# Editing a nanobody against a Priestia ferric uptake regulator

A glutamate sits on a strand of this target, a ferric uptake regulator family protein from Priestia, where an arginine and a lysine of the starting nanobody both reached its negative charge. A second glutamate lies two positions away, with loops flanking the site.

No binding was measured here; every structure and outcome came from a computer prediction.

Target sequence: MTQEDYLFYLRKKNYTITSQRKILINYFYNNREKAVSAKKIISNLKKTNKKISFDTIYKNLNLFVNIQILECEKIDGEKHFNLGNPIFKG

Starting nanobody: EVQLVESGGGLVQPGGSLRLSCVGSGRDFNNYSPGWYRQAPGQEPEFLARIFFGGGTLYADSVKGRFTISRDLAKSTVYLQMDYLKPEDTAVYYCNAKNFRLGLTAWGQGTQVTVSS

Computed backbone of the complex, before any changes:
Amino acid sequence: MTQEDYLFYLRKKNYTITSQRKILINYFYNNREKAVSAKKIISNLKKTNKKISFDTIYKNLNLFVNIQILECEKIDGEKHFNLGNPIFKG
Amino acid sequence: EVQLVESGGGLVQPGGSLRLSCVGSGRDFNNYSPGWYRQAPGQEPEFLARIFFGGGTLYADSVKGRFTISRDLAKSTVYLQMDYLKPEDTAVYYCNAKNFRLGLTAWGQGTQVTVSS
């Protein structure tokens, strides 16, 4: 799946493609090699996008898991995220 | 449904290496996110590693740098390469596979790994 495929899926599910949602999808698309924690996502994004709030990042991470843009695994009390398979077959 | 069979366990000396294999049946297996766990007697299962659908990996800190998860999609097989084995790594090793979209999980039967002199 391409980055545009994830954005198209987000729109297909009737969600607005906000700048913050684009930034998150771009981040995961360009950082696919390892699952990352919310803390690391926030740390990395604040280096280049100082206006992004922690609350907005957490809300969008949860949304993306609920609609299968992301998958997550919890270890030692902390969730780690990677791109998922949102394609609906049938 | 997906069925999983682990192999490659055995007895190895401290400092040695083993490669575990987990063969998945069913064509849908490639859409699952495979992982490895282990369980020593009297303990809860311990997460070791996962390959997510996007291709990213996750490792528990206890094995990071020593264990490597990989997969061969053409063979429907997932591997766990275990290097620098310690007596503390002695356990039954289980593979599983998760389909996060459908909420399904399949488990293998386990393979024994024993690290001893």

Residues are numbered sequentially along each chain, without an antibody numbering scheme. Each variant carried one edit and was compared with the parent, meaning the best design up to that point.

## 1. Phe52 to Ser

The binder's Phe52, in CDR2, lay against the target's Ala35, Glu71, Cys72, Glu73 and Asn82. Serine was predicted to be highly unfavorable for binding, and the edit was dropped. No reliable docking emerged, perhaps because so small a side chain could not replace a ring spanning the middle of the site.

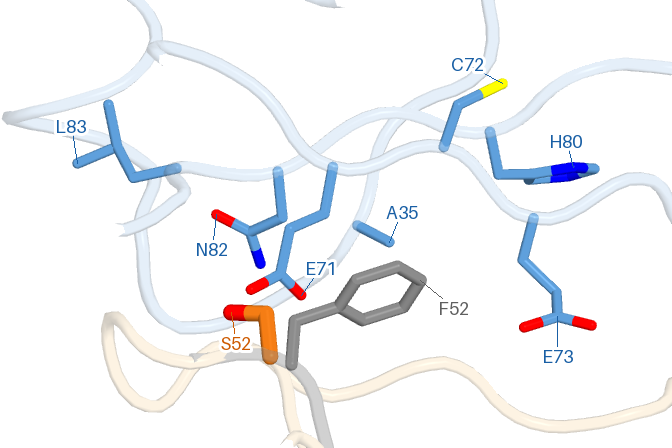
Phe52 to Ser, with the old side chain in gray, the new one in orange and target residues, including Ala35, Glu71, Glu73 and Asn82, in blue. The close-ups each come from a single predicted structure, whose polar contacts are dashed; the discussion ignores those that don't recur across predictions.

## 2. Phe100 to Val

In CDR3, the binder's Phe100 rested on the target's Glu71. With valine, the predicted interface was far worse than the parent's. Valine still touched Glu71, but a short, branched side chain may cover the glutamate's carbon stem less well than a flat ring.

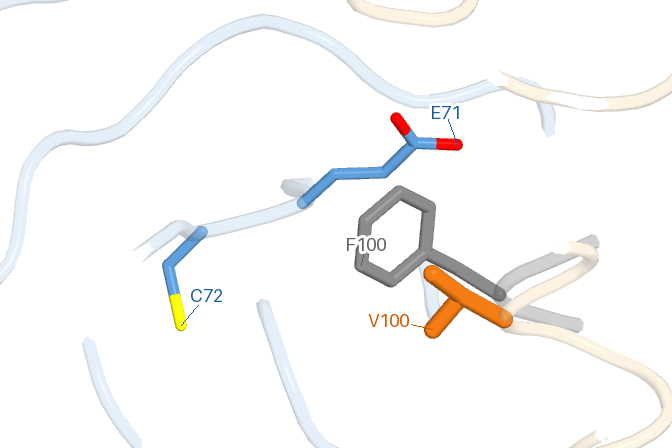
Phe100 to Val, beside the target's Glu71 and Cys72.

## 3. Phe100 to Glu

The same ring over the target's Glu71 became an acid. Against the parent, this variant lost on predicted binding. Glu100 kept the contact, and the binder's Arg101 gained a hydrogen bond to the backbone of the target's Phe88. That apparently did not make up for removing the ring and bringing two negative charges together.

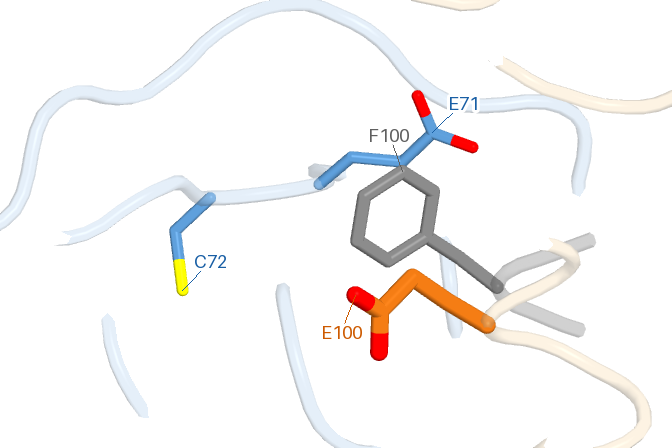
Phe100 to Glu, near Glu71 and Cys72 of the target.

## 4. Phe100 to Leu

Leucine offered the target's Glu71 another sizable hydrophobic partner in place of Phe100. The edit was computed to be unfavorable for binding. Leucine did pack against Glu71, which suggests that aromatic shape mattered beyond greasiness alone.

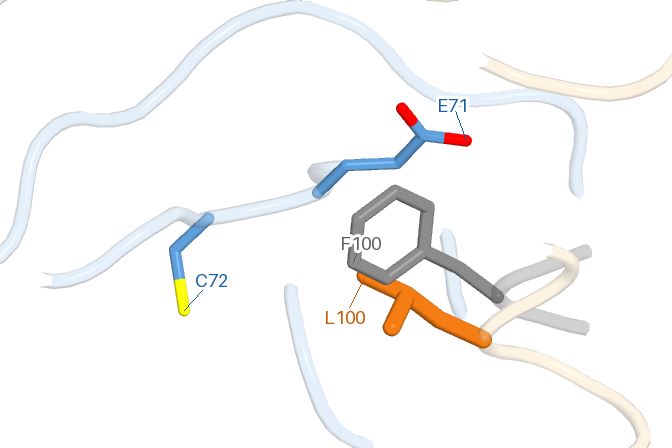
Phe100 to Leu, with the target's Glu71 and Cys72.

## 5. Gly56 to Val

The binder's Gly56, in CDR2, used its backbone to hydrogen bond with the target's Asn82 and the backbone of its Arg32. The modelled interface with valine fell far below the parent's, and no dependable pose was found. Glycine fits tight spaces and adopts backbone angles that other residues resist; either property could have been needed here.

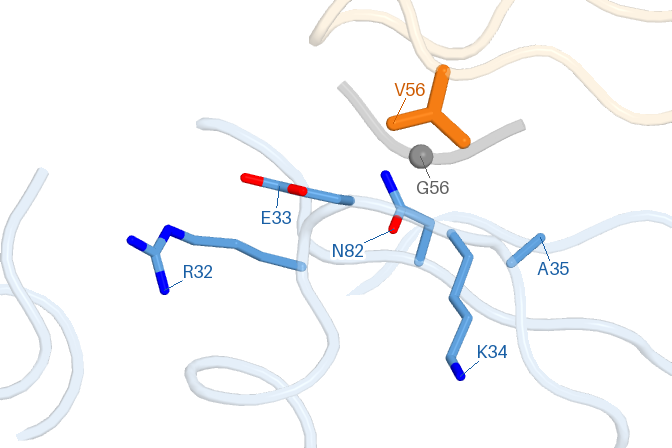
Gly56 to Val, next to target residues Arg32 to Ala35 and Asn82.

## 6. Phe100 to Ser

This edit swapped the ring on the target's Glu71 for a small polar group. Serine lost to the parent on predicted binding. It only grazed the target's Gln68 and Glu71, and the binder's Ser33 gave up its hydrogen bond to Glu71. Losing the ring's coverage is a plausible cause, though the contacts do not explain why valine fared worse still.

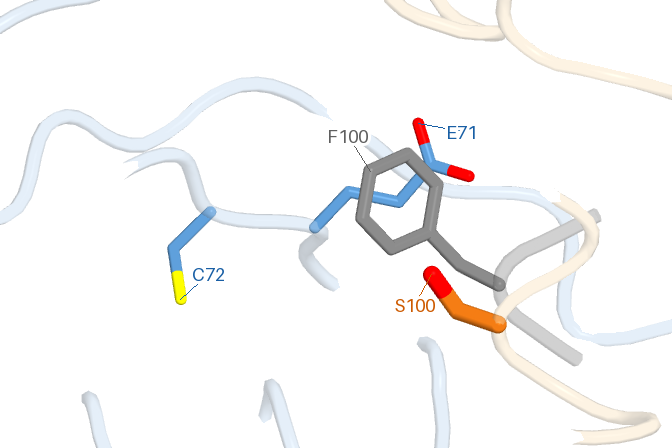
Phe100 to Ser, alongside the target's Glu71 and Cys72.

## 7. Gly56 to Glu

Glutamate replaced the glycine whose backbone bonded to the target's Arg32 and Asn82. The prediction was strongly unfavorable for binding, again without a trustworthy pose. Since a hydrophobic and a charged residue fared alike, the difficulty was probably having a side chain here at all.

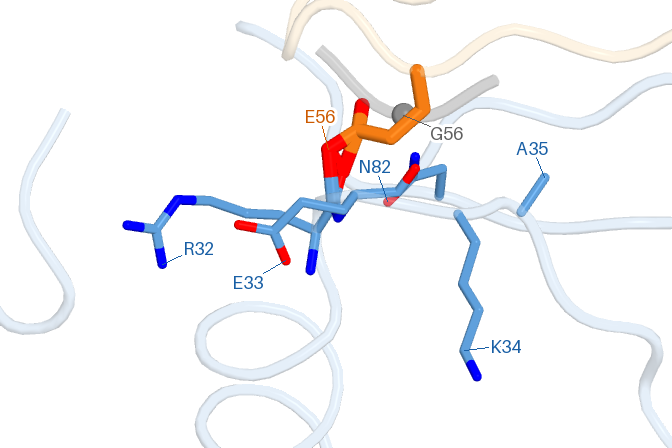
Gly56 to Glu, with the target's Arg32 to Ala35 and Asn82.

## 8. Gly54 to Tyr

Another CDR2 glycine, Gly54, made a backbone-to-backbone hydrogen bond with the target's Leu83. With tyrosine, the predicted interface was better than the parent's, and this variant became the new parent.

Tyr54 packed against the target's Arg32 and Leu83 and hydrogen bonded to its Tyr6 and the backbone of Met1. The binder's Phe53 and Arg101 also picked up contacts with the target's Phe88. A ring with a polar tip seems to have suited this mixed surface, outweighing lost hydrogen bonds to the target's Leu83, Glu71 and Asn82.

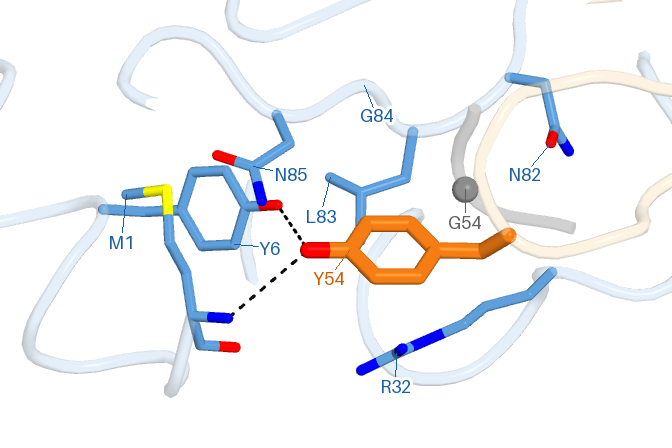
Gly54 to Tyr, among the target's Met1, Tyr6, Arg32 and Leu83.

## 9. Phe52 to Asn

Asparagine replaced the CDR2 ring that touched the target's Ala35, Asn82 and Glu71 to Glu73. It lost heavily to the parent on predicted binding, leaving the docking uncertain. Like serine, a compact polar group probably could not supply the ring's broad packing surface.

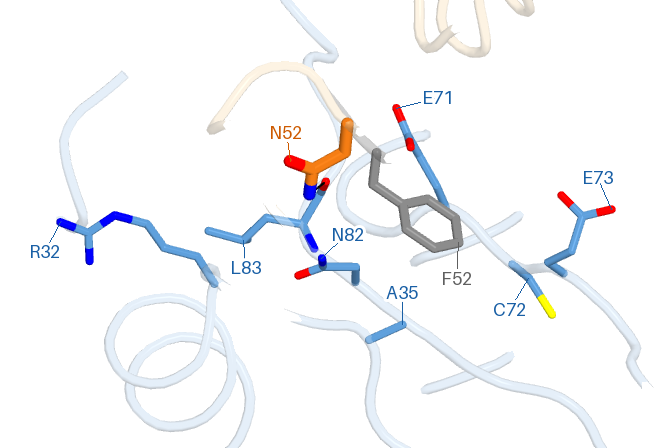
Phe52 to Asn, with target residues including Ala35, Glu71, Glu73 and Asn82.

## 10. Arg101 to Asn

The binder's Arg101, in CDR3, hydrogen bonded through its backbone to the target's Gln68 and also bonded to the backbone of Phe88. Asparagine was predicted to be favorable for binding and was carried forward alongside Tyr54.

Asn101 kept the Gln68 bond, packed against that residue and traded the Phe88 bond for one to the backbone of the target's Asn85. A short amide may suit these nearby polar groups while having less flexibility to lose than arginine.

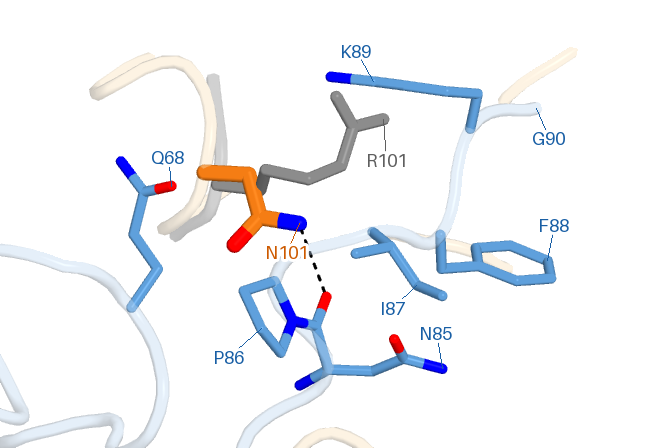
Arg101 to Asn, near the target's Gln68, Asn85 and Phe88.

## 11. Arg50 to Ser

In CDR2, the binder's Arg50 formed a salt bridge with the target's Glu73. Serine gave a much poorer predicted interface than the parent's. It had no charge and scarcely reached Glu73. The binder's Tyr54 also lost contacts with the target's Met1 and Asn85, and Thr57 lost its backbone bond to Glu33, suggesting that the salt bridge helped seat the whole loop.

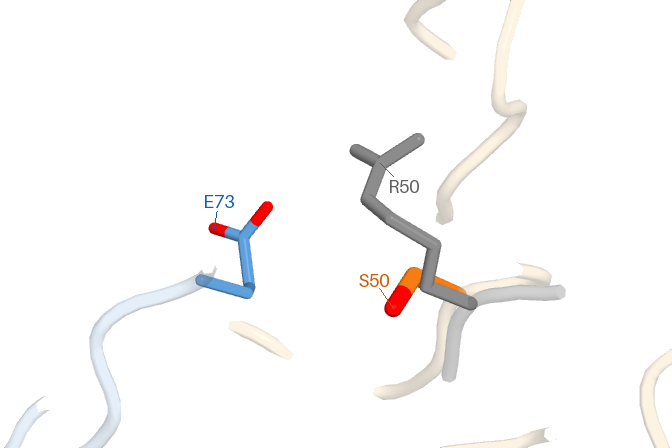
Arg50 to Ser, opposite the target's Glu73.

## 12. Leu58 to Phe

The binder's Leu58, also in CDR2, nestled among the target's Ala35, Glu73, Ile75 and His80. Against the parent, phenylalanine lost by a wide margin on modelled binding. It kept three of those partners but not Glu73, and the same Tyr54 and Thr57 contacts disappeared as in the previous variant. The larger, rigid ring may have nudged CDR2 out of place.

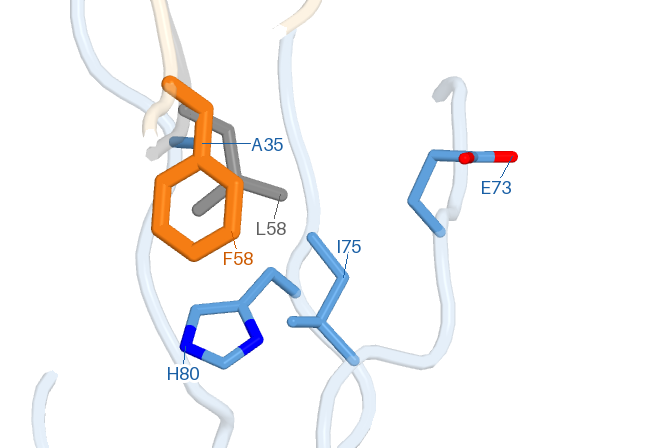
Leu58 to Phe, among the target's Ala35, Glu73, Ile75 and His80.

## 13. Asn31 to Phe

In CDR1, the binder's Asn31 leaned on the target's Phe88. Phenylalanine was predicted to be roughly neutral for binding, so the parent stayed. The new ring also touched Phe88, and the binder's Leu102 reached the target's Lys89, while Tyr54 lost its bond to Met1. These changes may have offset one another.

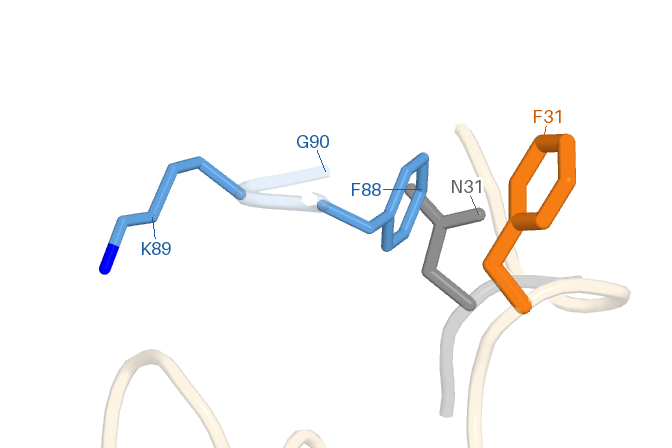
Asn31 to Phe, beside the target's Phe88, Lys89 and Gly90.

## 14. Lys98 to Ile

The binder's Lys98, in CDR3, supplied the other salt bridge to the target's Glu73. With isoleucine, the computed interface was far worse than the parent's. The uncharged side chain hardly met Glu73. Arg50 was still present, so one positive partner appears to have been too little for this glutamate.

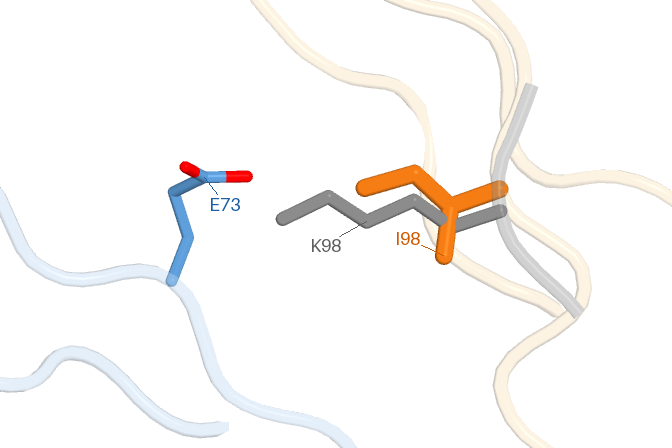
Lys98 to Ile, facing the target's Glu73.

## 15. Thr57 to Gln

The backbone of the binder's Thr57, in CDR2, hydrogen bonded to the backbones of the target's Glu33 and Ala35. Glutamine lost to the parent on predicted binding. It merely brushed that target loop, and the bond from the binder's Tyr54 to the target's Met1 vanished too. Threonine's branched side chain favors an extended backbone, which may have kept the pairing aligned.

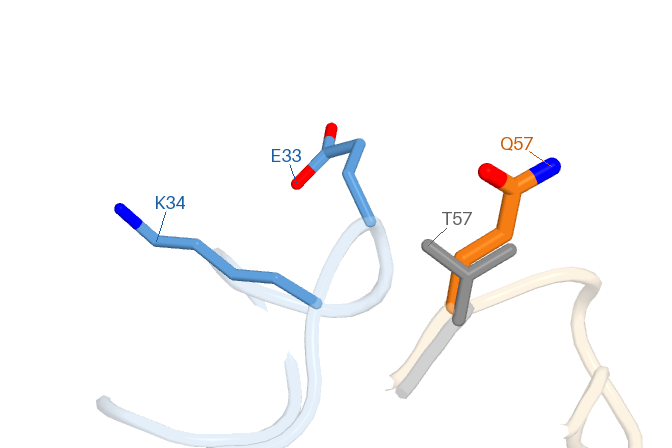
Thr57 to Gln, next to the target's Glu33 and Lys34.

## 16. Phe52 to Arg

This edit put a positive charge where the binder's Phe52 covered the target's Ala35, Glu71, Glu73 and Asn82. It was predicted to be very unfavorable for binding, and no convincing pose formed. Even between two glutamates, the position seemed to need hydrophobic packing, which serine, asparagine and arginine all supply poorly.

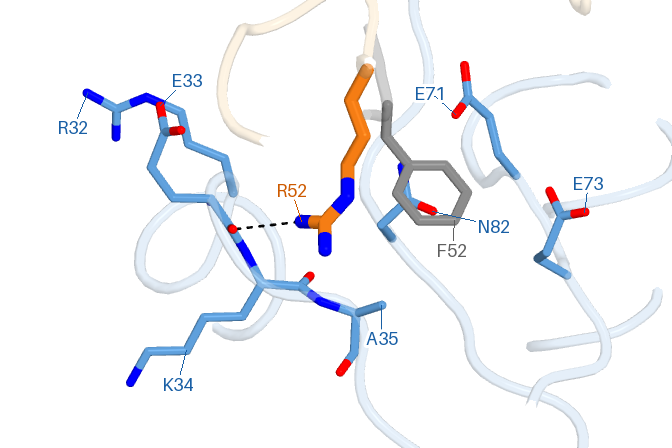
Phe52 to Arg, with target residues including Ala35, Glu71, Glu73 and Asn82.

## 17. Ser33 to Arg

The binder's Ser33, in CDR1, had made no consistent target contact since Tyr54 was introduced. With arginine, the predicted interface was better than the parent's, and the edit was kept.

Arg33 packed along the target's Glu71 and formed a salt bridge with it, probably supplying the reach and charge that serine lacked. The binder's Asn30 took over the Phe88 contact from Asn31, which bonded to the backbone of the target's Gly90. Thr57 added a bond to the target's Glu33 backbone, while Tyr37 and Asn101 lost theirs to the target's Glu73 and Gln68, respectively.

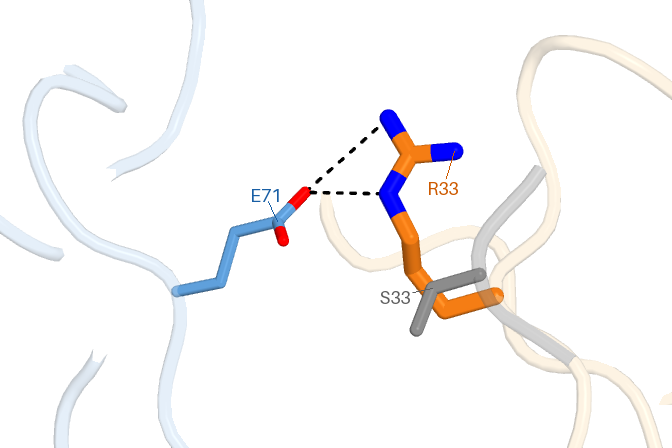
Ser33 to Arg, beside the target's Glu71.

## 18. Phe100 to Gly

In this parent, the binder's Phe100 lay against the target's Glu71 and Cys72. Glycine lost badly on predicted binding and made no lasting target contact. The binder's Phe52 shifted from the target's Glu73 toward Cys72, and Tyr37 regained its Glu73 bond. As with the other replacements here, nothing appeared to compensate for the missing ring.

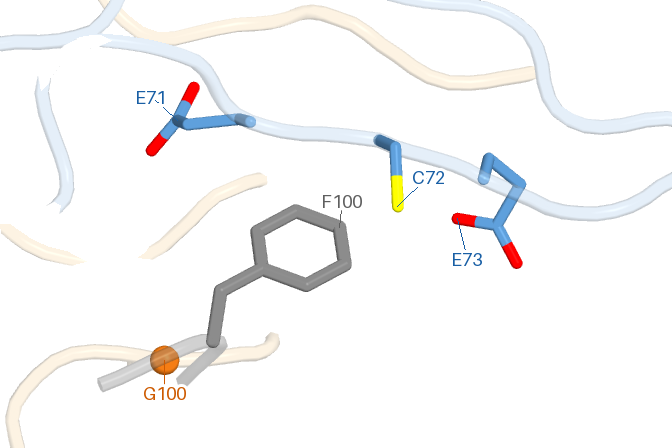
Phe100 to Gly, with the target's Glu71, Cys72 and Glu73.

## What this target wants from a binder

The best design combined Gly54 to Tyr, Arg101 to Asn and Ser33 to Arg. Its predicted binding was far better than the starting nanobody's, and its interface was modelled with confidence.

Final nanobody: EVQLVESGGGLVQPGGSLRLSCVGSGRDFNNYRPGWYRQAPGQEPEFLARIFFYGGTLYADSVKGRFTISRDLAKSTVYLQMDYLKPEDTAVYYCNAKNFNLGLTAWGQGTQVTVSS

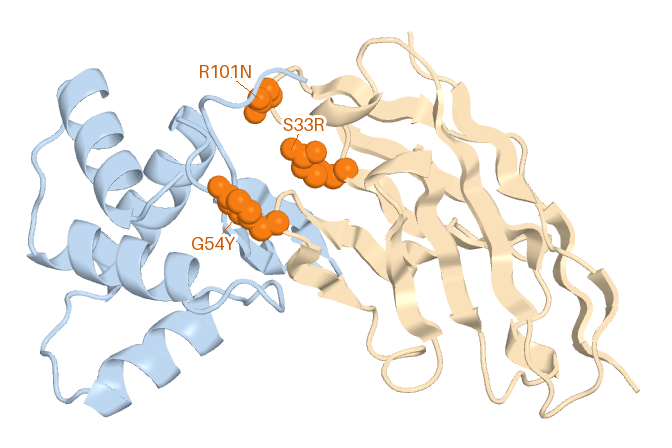
The final complex, with the target in pale blue, the binder in pale orange and the side chains that differ from the start as orange spheres.

The predictions favored long, positive side chains facing the target's strand glutamates: the binder's Arg50 and Lys98 for Glu73, and Arg33 for Glu71. They also favored phenylalanine at binder positions 52 and 100, covering that same strand, and leucine at 58, beside the target's Ile75 and His80.

In CDR2, the models preferred glycine at 56 and threonine at 57, whose backbones paired with the target's loop from Arg32 to Ala35. Position 54 had room for a tyrosine reaching the target's Met1 and Tyr6. Elsewhere, a short amide suited binder position 101, near the target's Gln68, while position 31 accepted either asparagine or phenylalanine.

The predictions argued against replacing either of the rings at 52 and 100, removing a positive partner of the target's Glu73, adding a side chain at 56, or putting bulkier residues at 57 and 58.